# Fitting a nanobody to a bacterial response regulator

A surface that mixes exposed hydrophobic side chains with charged ones poses a chemical problem: a binder must cover the greasy parts without stranding polar groups away from water. The target here, a two-component system response regulator from candidate phyla bacteria, presents such a surface across its helices, strands and loops.

Target sequence: MIATEVKILVVEDENIVAMDIKCMLMKLGYDVLGVVSNGEHAVKQAEIMSPDLILMDIIIKGSIDGIEAACRIRTKFKIPIIFLTAHSDQKTRQRAKMAEPNGYLLKPFHEAELDQVIKLSLGPKAN

Starting nanobody: QVQLQESGGGLVQPGGSLRLSCAASGSLLSIIHVGWYRQAPGKQRELVAAINDIGRTVYADSVKGRFTISRDNAKNTVYLQMNSLKPEDTAVYYCTAFDEDYFASYWGQGTQVTVSS

Predicted starting complex, target first:
């Protein structure tokens, strides 16, 4: 029941959506280390903050998207990544699948779905 | 493109057991997580148990030790074994699945479980 020690980095460039996610996480007892709004900063902050898990929006502004950021993070660190998704074309979905994320959340999602996917995603992904 | 068919609900006495099944149709190779939720009258829908494509599970505290979720990939079916049932387990139980090939969540129609003497 207690997840107060799980440290989460949120990567989302829409401020209202990011704040909603942060509020849900805090209500669930998770520690939100920060919110970043672009892929390059997500890679840098993953290294600096050493989160237990990253919520990564696939579509974010900047020179790299969330899928590329996830790939870069996974080559350097063993941090679970959950993609935040919306309706996307087949090419984007295949790119996301190839990044082998630890889980997915389809926006909009409810608090219970967020908690479920986080708990399922914690720990090493078997290959 | 996936349809979920729940079965196994019914009326059972306290202390009894039921096994719920969630059979998926269509392509199941892309189903990454499956969950069981329940909703009792006047209450919000709550997670009961979930399992992902690599076999990791999660359970609500209220059912831990009594319920077991499992996945039979050959039959494209997920099961919820419910033992030591209590009146508070009375609810409509829903199966849900996430399909990564379509970025889609699917929900079954629900099956009633009633625990009553």
């Amino acid at each position: 029941m207690i997840a107060t020690e799980v440290k989460i980095l949120v990567v989302e460039d829409e401020n209202i959506v990011a704040m909603d996610i942060k509020c849900m996480l805090m209500k669930l007892g998770y520690d939100v280390l920060g919110v970043v709004s672009n892929g390059e900063h997500a890679v840098k902050q993953a290294e600096i903050m050493s989160p237990d898990l990253i919520l990564m929006d696939i579509i974010i502004k900047g020179s790299i998207d969330g899928i590329e950021a996830a790939c870069r993070i996974r080559t350097k660190f063993k941090i679970p990544i959950i993609f935040l998704t919306a309706h996307s074309d087949q090419k984007t979905r295949q790119r996301a699948k190839m990044a082998e994320p630890n889980g997915y959340l389809l926006k909009p999602f409810h608090e219970a779905e967020l908690d479920q996917v986080i708990k399922l995603s914690l720990g090493p992904k078997a290959n | 493109q996936v349809q979920l068919q729940e079965s196994g609900g019914g009326l059972v006495q306290p202390g009894g057991s039921l096994r719920l099944s969630c059979a998926a149709s269509g392509s199941l190779l892309s189903i990454i997580h499956v969950g069981w939720y329940r909703q009792a009258p006047g209450k919000q829908r709550e997670l009961v148990a979930a399992i992902n494509d690599i076999g990791r599970t999660v359970y609500a505290d209220s059912v831990k030790g009594r319920f077991t979720i499992s996945r039979d990939n050959a039959k494209n079916t997920v099961y919820l074994q419910m033992n030591s049932l209590k009146p508070e387990d009375t609810a409509v139980y829903y199966c849900t699945a996430f399909d990564e090939d379509y970025f889609a969540s699917y929900w079954g129609q629900g099956t009633q479980v009633t625990v009553s003497s």

Nothing here has been assayed; the structures and all effects on binding are a model's predictions. Residues are numbered sequentially along each chain, without an antibody numbering scheme. Each mutant is made from, and compared with, the best design so far, called the working design.

## CDR1, CDR2 and the target helix

What does H33R/R56N do? Binder His33 hydrogen-bonds to the backbone of target Tyr104, binder Arg56 bonds to the backbone of target Lys119 and Leu122, and both rest on target Leu120.

The mutant is predicted to bind more tightly and becomes the working design. Arg33 keeps the histidine's contacts and adds a salt bridge to target Glu113, a hydrogen bond to Gln116 and packing against Val117. Asn56 bonds to the backbone of target Leu120 and touches Gly123. Arginine's reach and charge probably help, though neither mutation is tested alone.

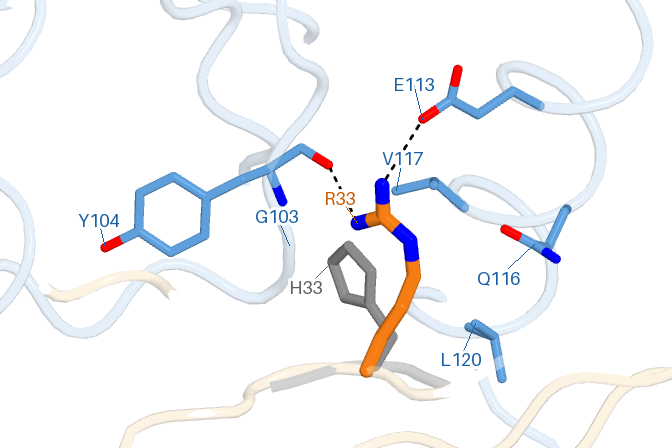
H33R near target Tyr104, Glu113, Gln116 and Leu120, with the old side chain gray, the new one orange and target residues blue. In every panel, a dashed line is a polar contact in that particular model; the description keeps to bonds found in a majority of the models.

How does I51V/V58L/E100D/D101S fare? Binder Ile51 grazes target Leu120, and Val58 lies against target Gln116, Lys119 and Leu120. Binder Glu100 touches target Lys97 and hydrogen-bonds to Tyr104, while Asp101 pairs with target Lys97 and makes a backbone hydrogen bond to Arg93.

Predicted binding is far weaker, and no reliable complex emerges. Losing the Asp101 charge may matter, but the cause cannot be isolated.

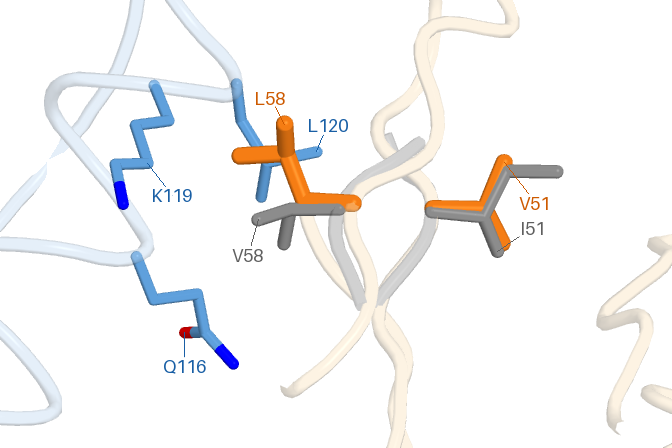
V58L and I51V, overlaid on the earlier pose, beside target Gln116, Lys119 and Leu120.

## CDR3 and the surface around target Tyr104

What follows from F98G/Y102F? Binder Phe98 leans on target Tyr104, whereas binder Tyr102 only brushes target Arg93.

This mutant is far inferior by the score and cannot be placed with confidence. Glycine removes an aromatic ring and may also loosen the loop.

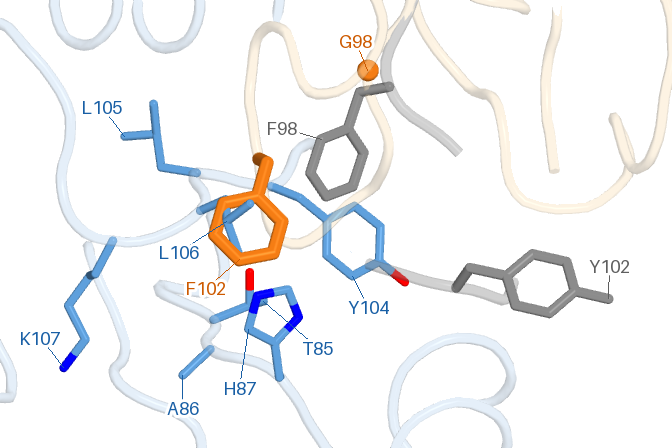
F98G and Y102F, superimposed on the earlier pose, near target Thr85, Tyr104 and Leu106.

What about T57N/E100D? Binder Thr57 scarcely reaches target Leu120, and Glu100 lies against target Lys97 and Tyr104, hydrogen-bonding to the tyrosine.

Predicted binding is weaker. Asn57 remains peripheral, while Asp100 gains a salt bridge to target Lys97 but loses the bond to Tyr104. Glutamate's extra length may be worth more than the new charge pair.

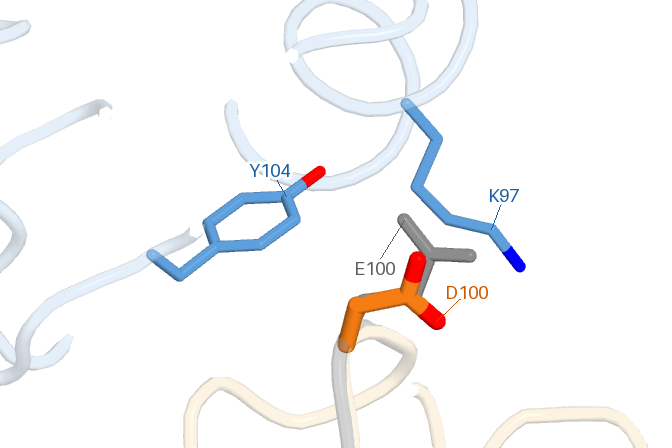
E100D with target Lys97 and Tyr104.

How does F98Y/E100L compare? Both original residues touch target Tyr104, with Glu100 also supplying its hydrogen bond and its contact with Lys97.

The mutant is predicted to bind much more weakly. Tyr98 adds a hydrogen bond to target Thr85 and contact with Leu106, while Leu100 keeps the packing but cannot bond to Tyr104. The cost could lie in the lost carboxylate or in accommodating the new hydroxyl.

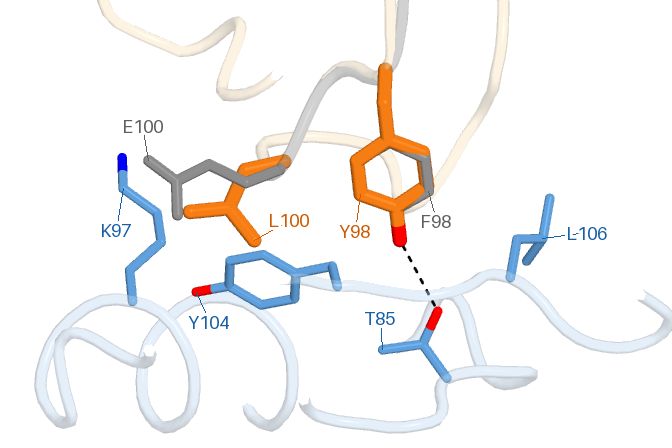
F98Y and E100L among target Thr85, Lys97, Tyr104 and Leu106.

What happens with N56S/F103V? Binder Asn56 bonds to the backbone of target Leu120, and binder Phe103 nestles among target Ile58, Thr85, Ser88, Arg93, Ala96 and Tyr104.

By the score, the result is far inferior, with no dependable binding geometry. Valine is probably too small to fill the ring's pocket, although N56S may contribute.

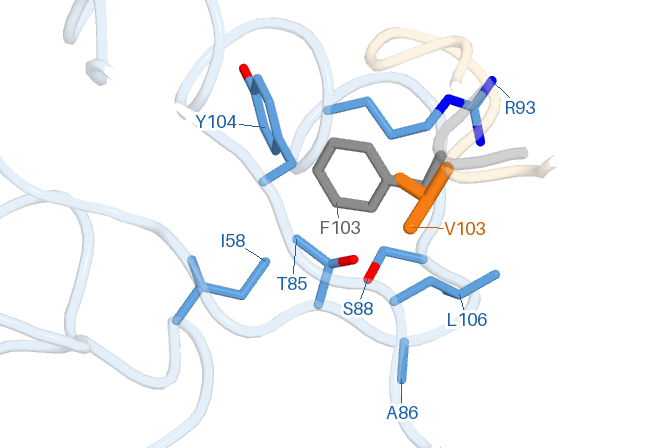
F103V, laid over the earlier pose, amid target Ile58, Thr85, Ser88, Arg93 and Tyr104.

## CDR1 between strand and helix

Where does I32L/A50Y lead? Binder Ile32 contacts target Tyr104, and binder Ala50 sits against target Gln116.

Predicted binding is much weaker. Leu32 still meets Tyr104, and Tyr50 touches both Gln116 and Leu120 of the target, so the contacts do not explain the drop. Crowding by the bulky ring is one possibility.

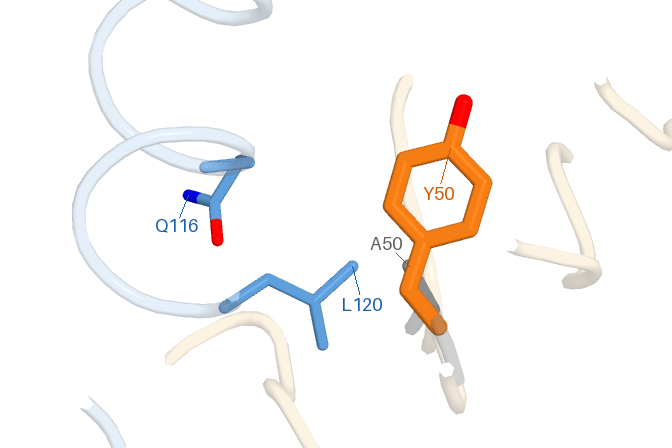
A50Y beside target Gln116 and Leu120.

What is the effect of R33N/E100R? Binder Arg33 spans from the backbone of target Tyr104 to Glu113, Gln116, Val117 and Leu120 on the helix. Binder Glu100 meets target Lys97 and Tyr104.

The mutant is inferior by the score. Asn33 retains only packing with Leu120, and Arg100 only packing with Tyr104. The missing polar bonds are a likely cause, and target Lys97 may repel Arg100.

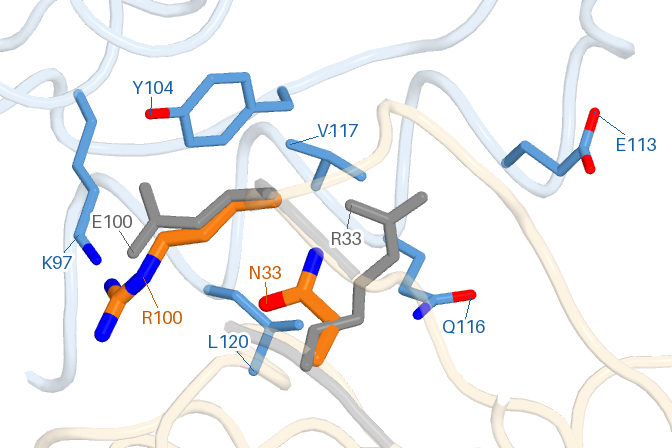
R33N and E100R with target Lys97, Tyr104, Glu113 and Leu120.

How does R33S/Y102Q turn out? Binder Arg33 links the target's strand and helix, while Tyr102 skims target Arg93.

It is predicted to bind far more weakly. Ser33 hardly reaches target Leu120, and Gln102 stays marginal. Binder Asn56 gains a bond to the backbone of target Gly123 and contact with Pro124, apparently too little to replace the arginine's network.

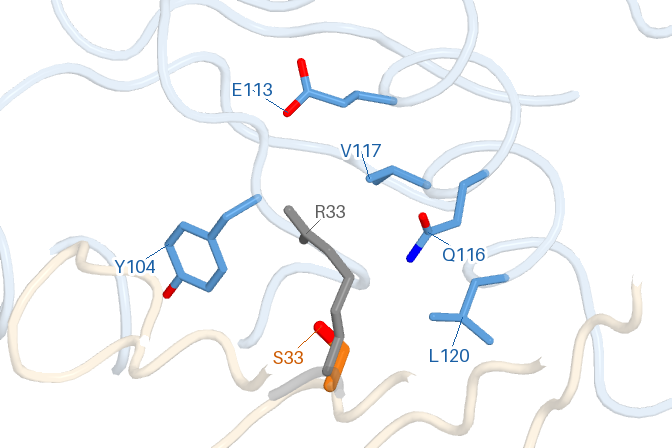
R33S facing target Tyr104, Glu113, Gln116 and Leu120.

What comes of R33Y/N56G/F98M/Y102N? Binder Arg33 pairs with target Glu113, Asn56 bonds to the backbone of target Leu120, Phe98 touches target Tyr104, and Tyr102 grazes target Arg93.

Predicted binding is far weaker, and the mutant's placement is uncertain. Giving up a salt bridge, an amide and aromatic packing together plausibly removes too much support.

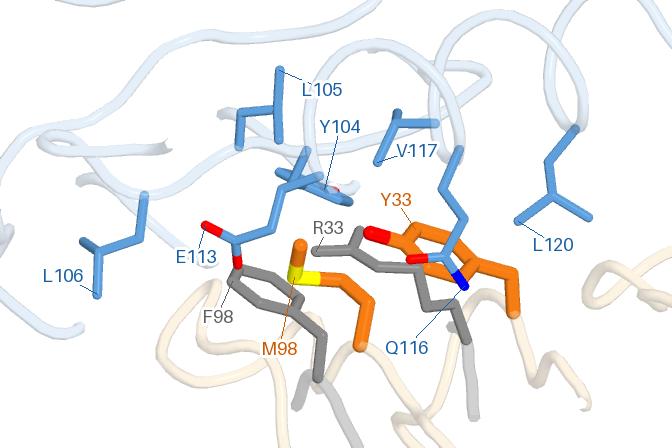
R33Y and F98M near target Tyr104, Leu106, Glu113 and Leu120.

## CDR3 and the charged rim

What does F98P/Y102F bring? Binder Phe98 rests against target Tyr104, with Tyr102 at the fringe of target Arg93.

The mutant is far inferior by the score and yields no trustworthy pose. Proline may distort the backbone as well as removing the aromatic ring. Since Y102F also accompanies F98G, its share remains unresolved.

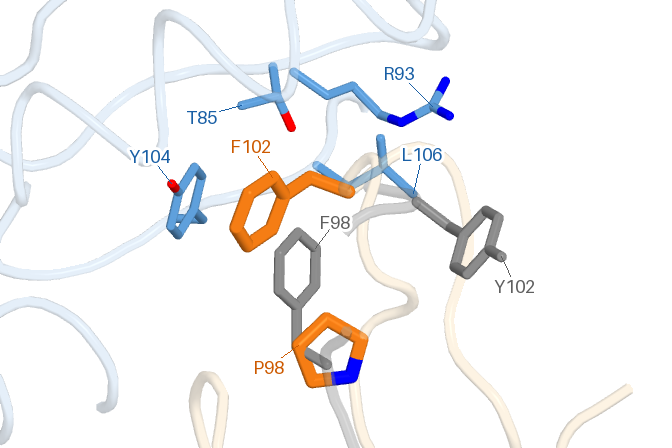
F98P and Y102F, overlaid on the earlier pose, with target Thr85, Arg93, Tyr104 and Leu106.

And E100A/Y102I? Binder Glu100 engages target Lys97 and Tyr104, while Tyr102 lightly touches target Arg93.

This mutant is predicted to bind more weakly. Ala100 keeps only packing with Tyr104, and Ile102 remains peripheral. Elsewhere, binder Ala50 gains contact with target Leu120 as Asn56 loses its packing there, and Phe103 parts from target Ala96. The missing hydrogen bond to Tyr104 is again a plausible cause.

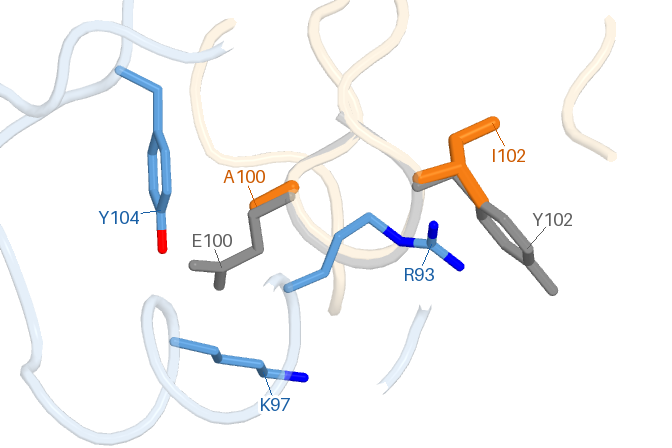
E100A and Y102I beside target Arg93, Lys97 and Tyr104.

How does V34S/D53N/Y102T/S105K fare? Binder Val34, Asp53 and Ser105 have no persistent target contact, and Tyr102 just brushes target Arg93.

Predicted binding is stronger, and all four mutations enter the working design. Lys105 forms a salt bridge with target Glu113, and binder Ala50 picks up target Leu120. Ser34 and Asn53 make no lasting contact, while Thr102 stays marginal. The new charge pair is the likeliest explanation, though it is not isolated.

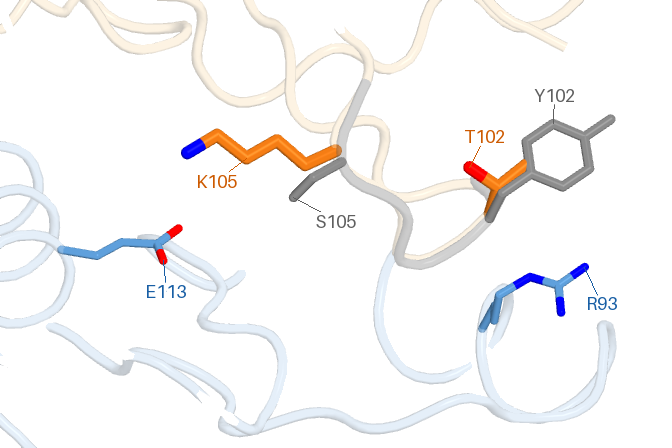
Y102T and S105K with target Arg93 and Glu113.

What results from V58Q/E100T/D101Q/T102D? Binder Val58 lies on target Lys119 and Leu120, Glu100 bonds to target Tyr104, Asp101 pairs with target Lys97, and Thr102 skims target Arg93.

By the score, it is far inferior. Gln58 and Asp102 keep their predecessors' contacts, but Thr100 and Gln101 both lose Lys97, and the bond to Tyr104 disappears. Binder Phe103 also loses target Ile58 and Ser88, and Asn56 its packing with target Leu120. The original acids may help hold CDR3 in position.

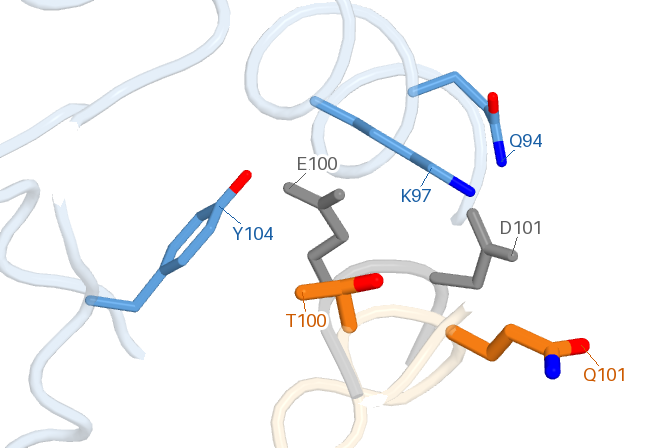
E100T and D101Q near target Gln94, Lys97 and Tyr104.

## The helix face around target Leu120

What does R33T/E100T do? In the working design, binder Arg33 bonds to the backbone of target Tyr104, pairs with Glu113 and touches Val117 and Leu120. Binder Glu100 also bonds to Tyr104.

Predicted binding is much weaker. Thr33 only grazes target Gln116 and Leu120, and Thr100 packs without the hydrogen bond. Binder Tyr37 gains a bond to target Gln116, while Phe103 loses target Ala96. Threonine seems too short for either role.

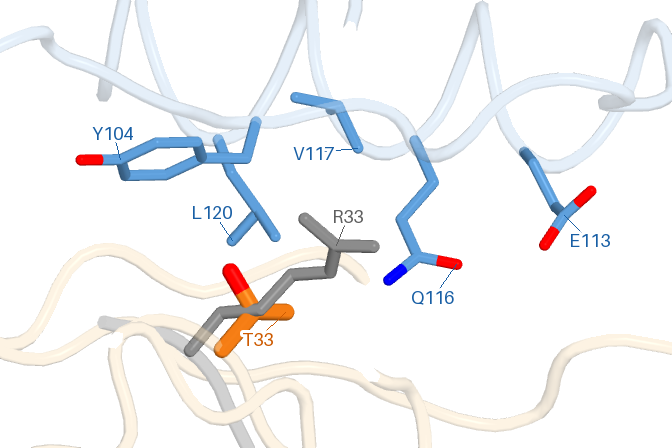
R33T opposite target Tyr104, Glu113, Gln116 and Leu120.

How does A50L/I54V compare? Binder Ala50 touches target Gln116 and Leu120, while Ile54 has no consistent contact.

The mutant is predicted to bind more tightly, and both mutations are kept. Leu50 rests on target Leu120 alone, binder Tyr37 gains a hydrogen bond to target Gln116, and Val54 makes no stable contact. Leucine may offer a hydrophobic fit without tyrosine's rigid bulk, although each is tested alongside another mutation.

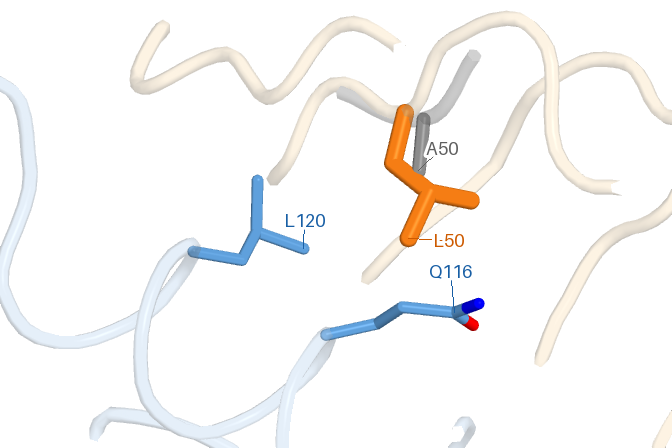
A50L beside target Gln116 and Leu120.

## The whole interface

The best design overall carries H33R/V34S/A50L/D53N/I54V/R56N/Y102T/S105K. It is far superior to the start by the score, and its interface is modelled with confidence.

Final nanobody: QVQLQESGGGLVQPGGSLRLSCAASGSLLSIIRSGWYRQAPGKQRELVALINNVGNTVYADSVKGRFTISRDNAKNTVYLQMNSLKPEDTAVYYCTAFDEDTFAKYWGQGTQVTVSS

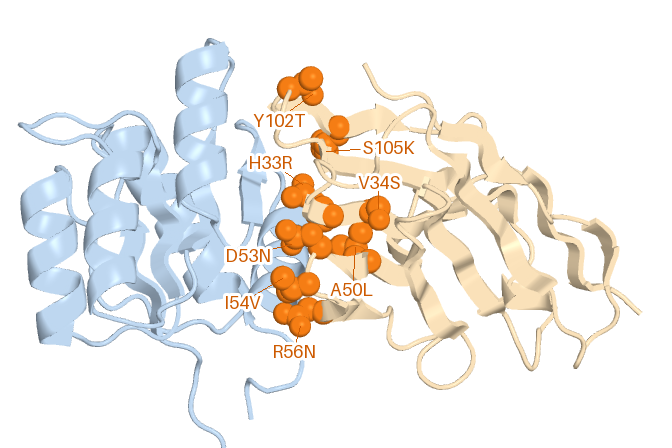
The final complex, with the target pale blue, the binder pale orange and side chains that differ from the start as orange spheres.

Along the target helix, the predictions favor long, positive side chains near Glu113: binder Arg33, which also reaches the backbone of target Tyr104, and probably Lys105. They favor covering target Leu120 with aliphatic binder residues, Leu50 and Val58, while Asn52 and Asn56 bond to its backbone. Framework Tyr37 and Leu47 meet target Gln116.

Around target Tyr104, they favor keeping binder Ile32 and the rings of Phe98 and Phe103, with Glu100 supplying a hydrogen bond and Asp101 pairing with target Lys97. Binder position 102 makes little contact and can accept threonine.

The predictions disfavor mutants that replace Arg33 with a short residue or tyrosine, put tyrosine at 50, replace either CDR3 phenylalanine, shorten Glu100 or remove the acids at 100 and 101. Because every mutant combines mutations, each of these single-position preferences remains an inference.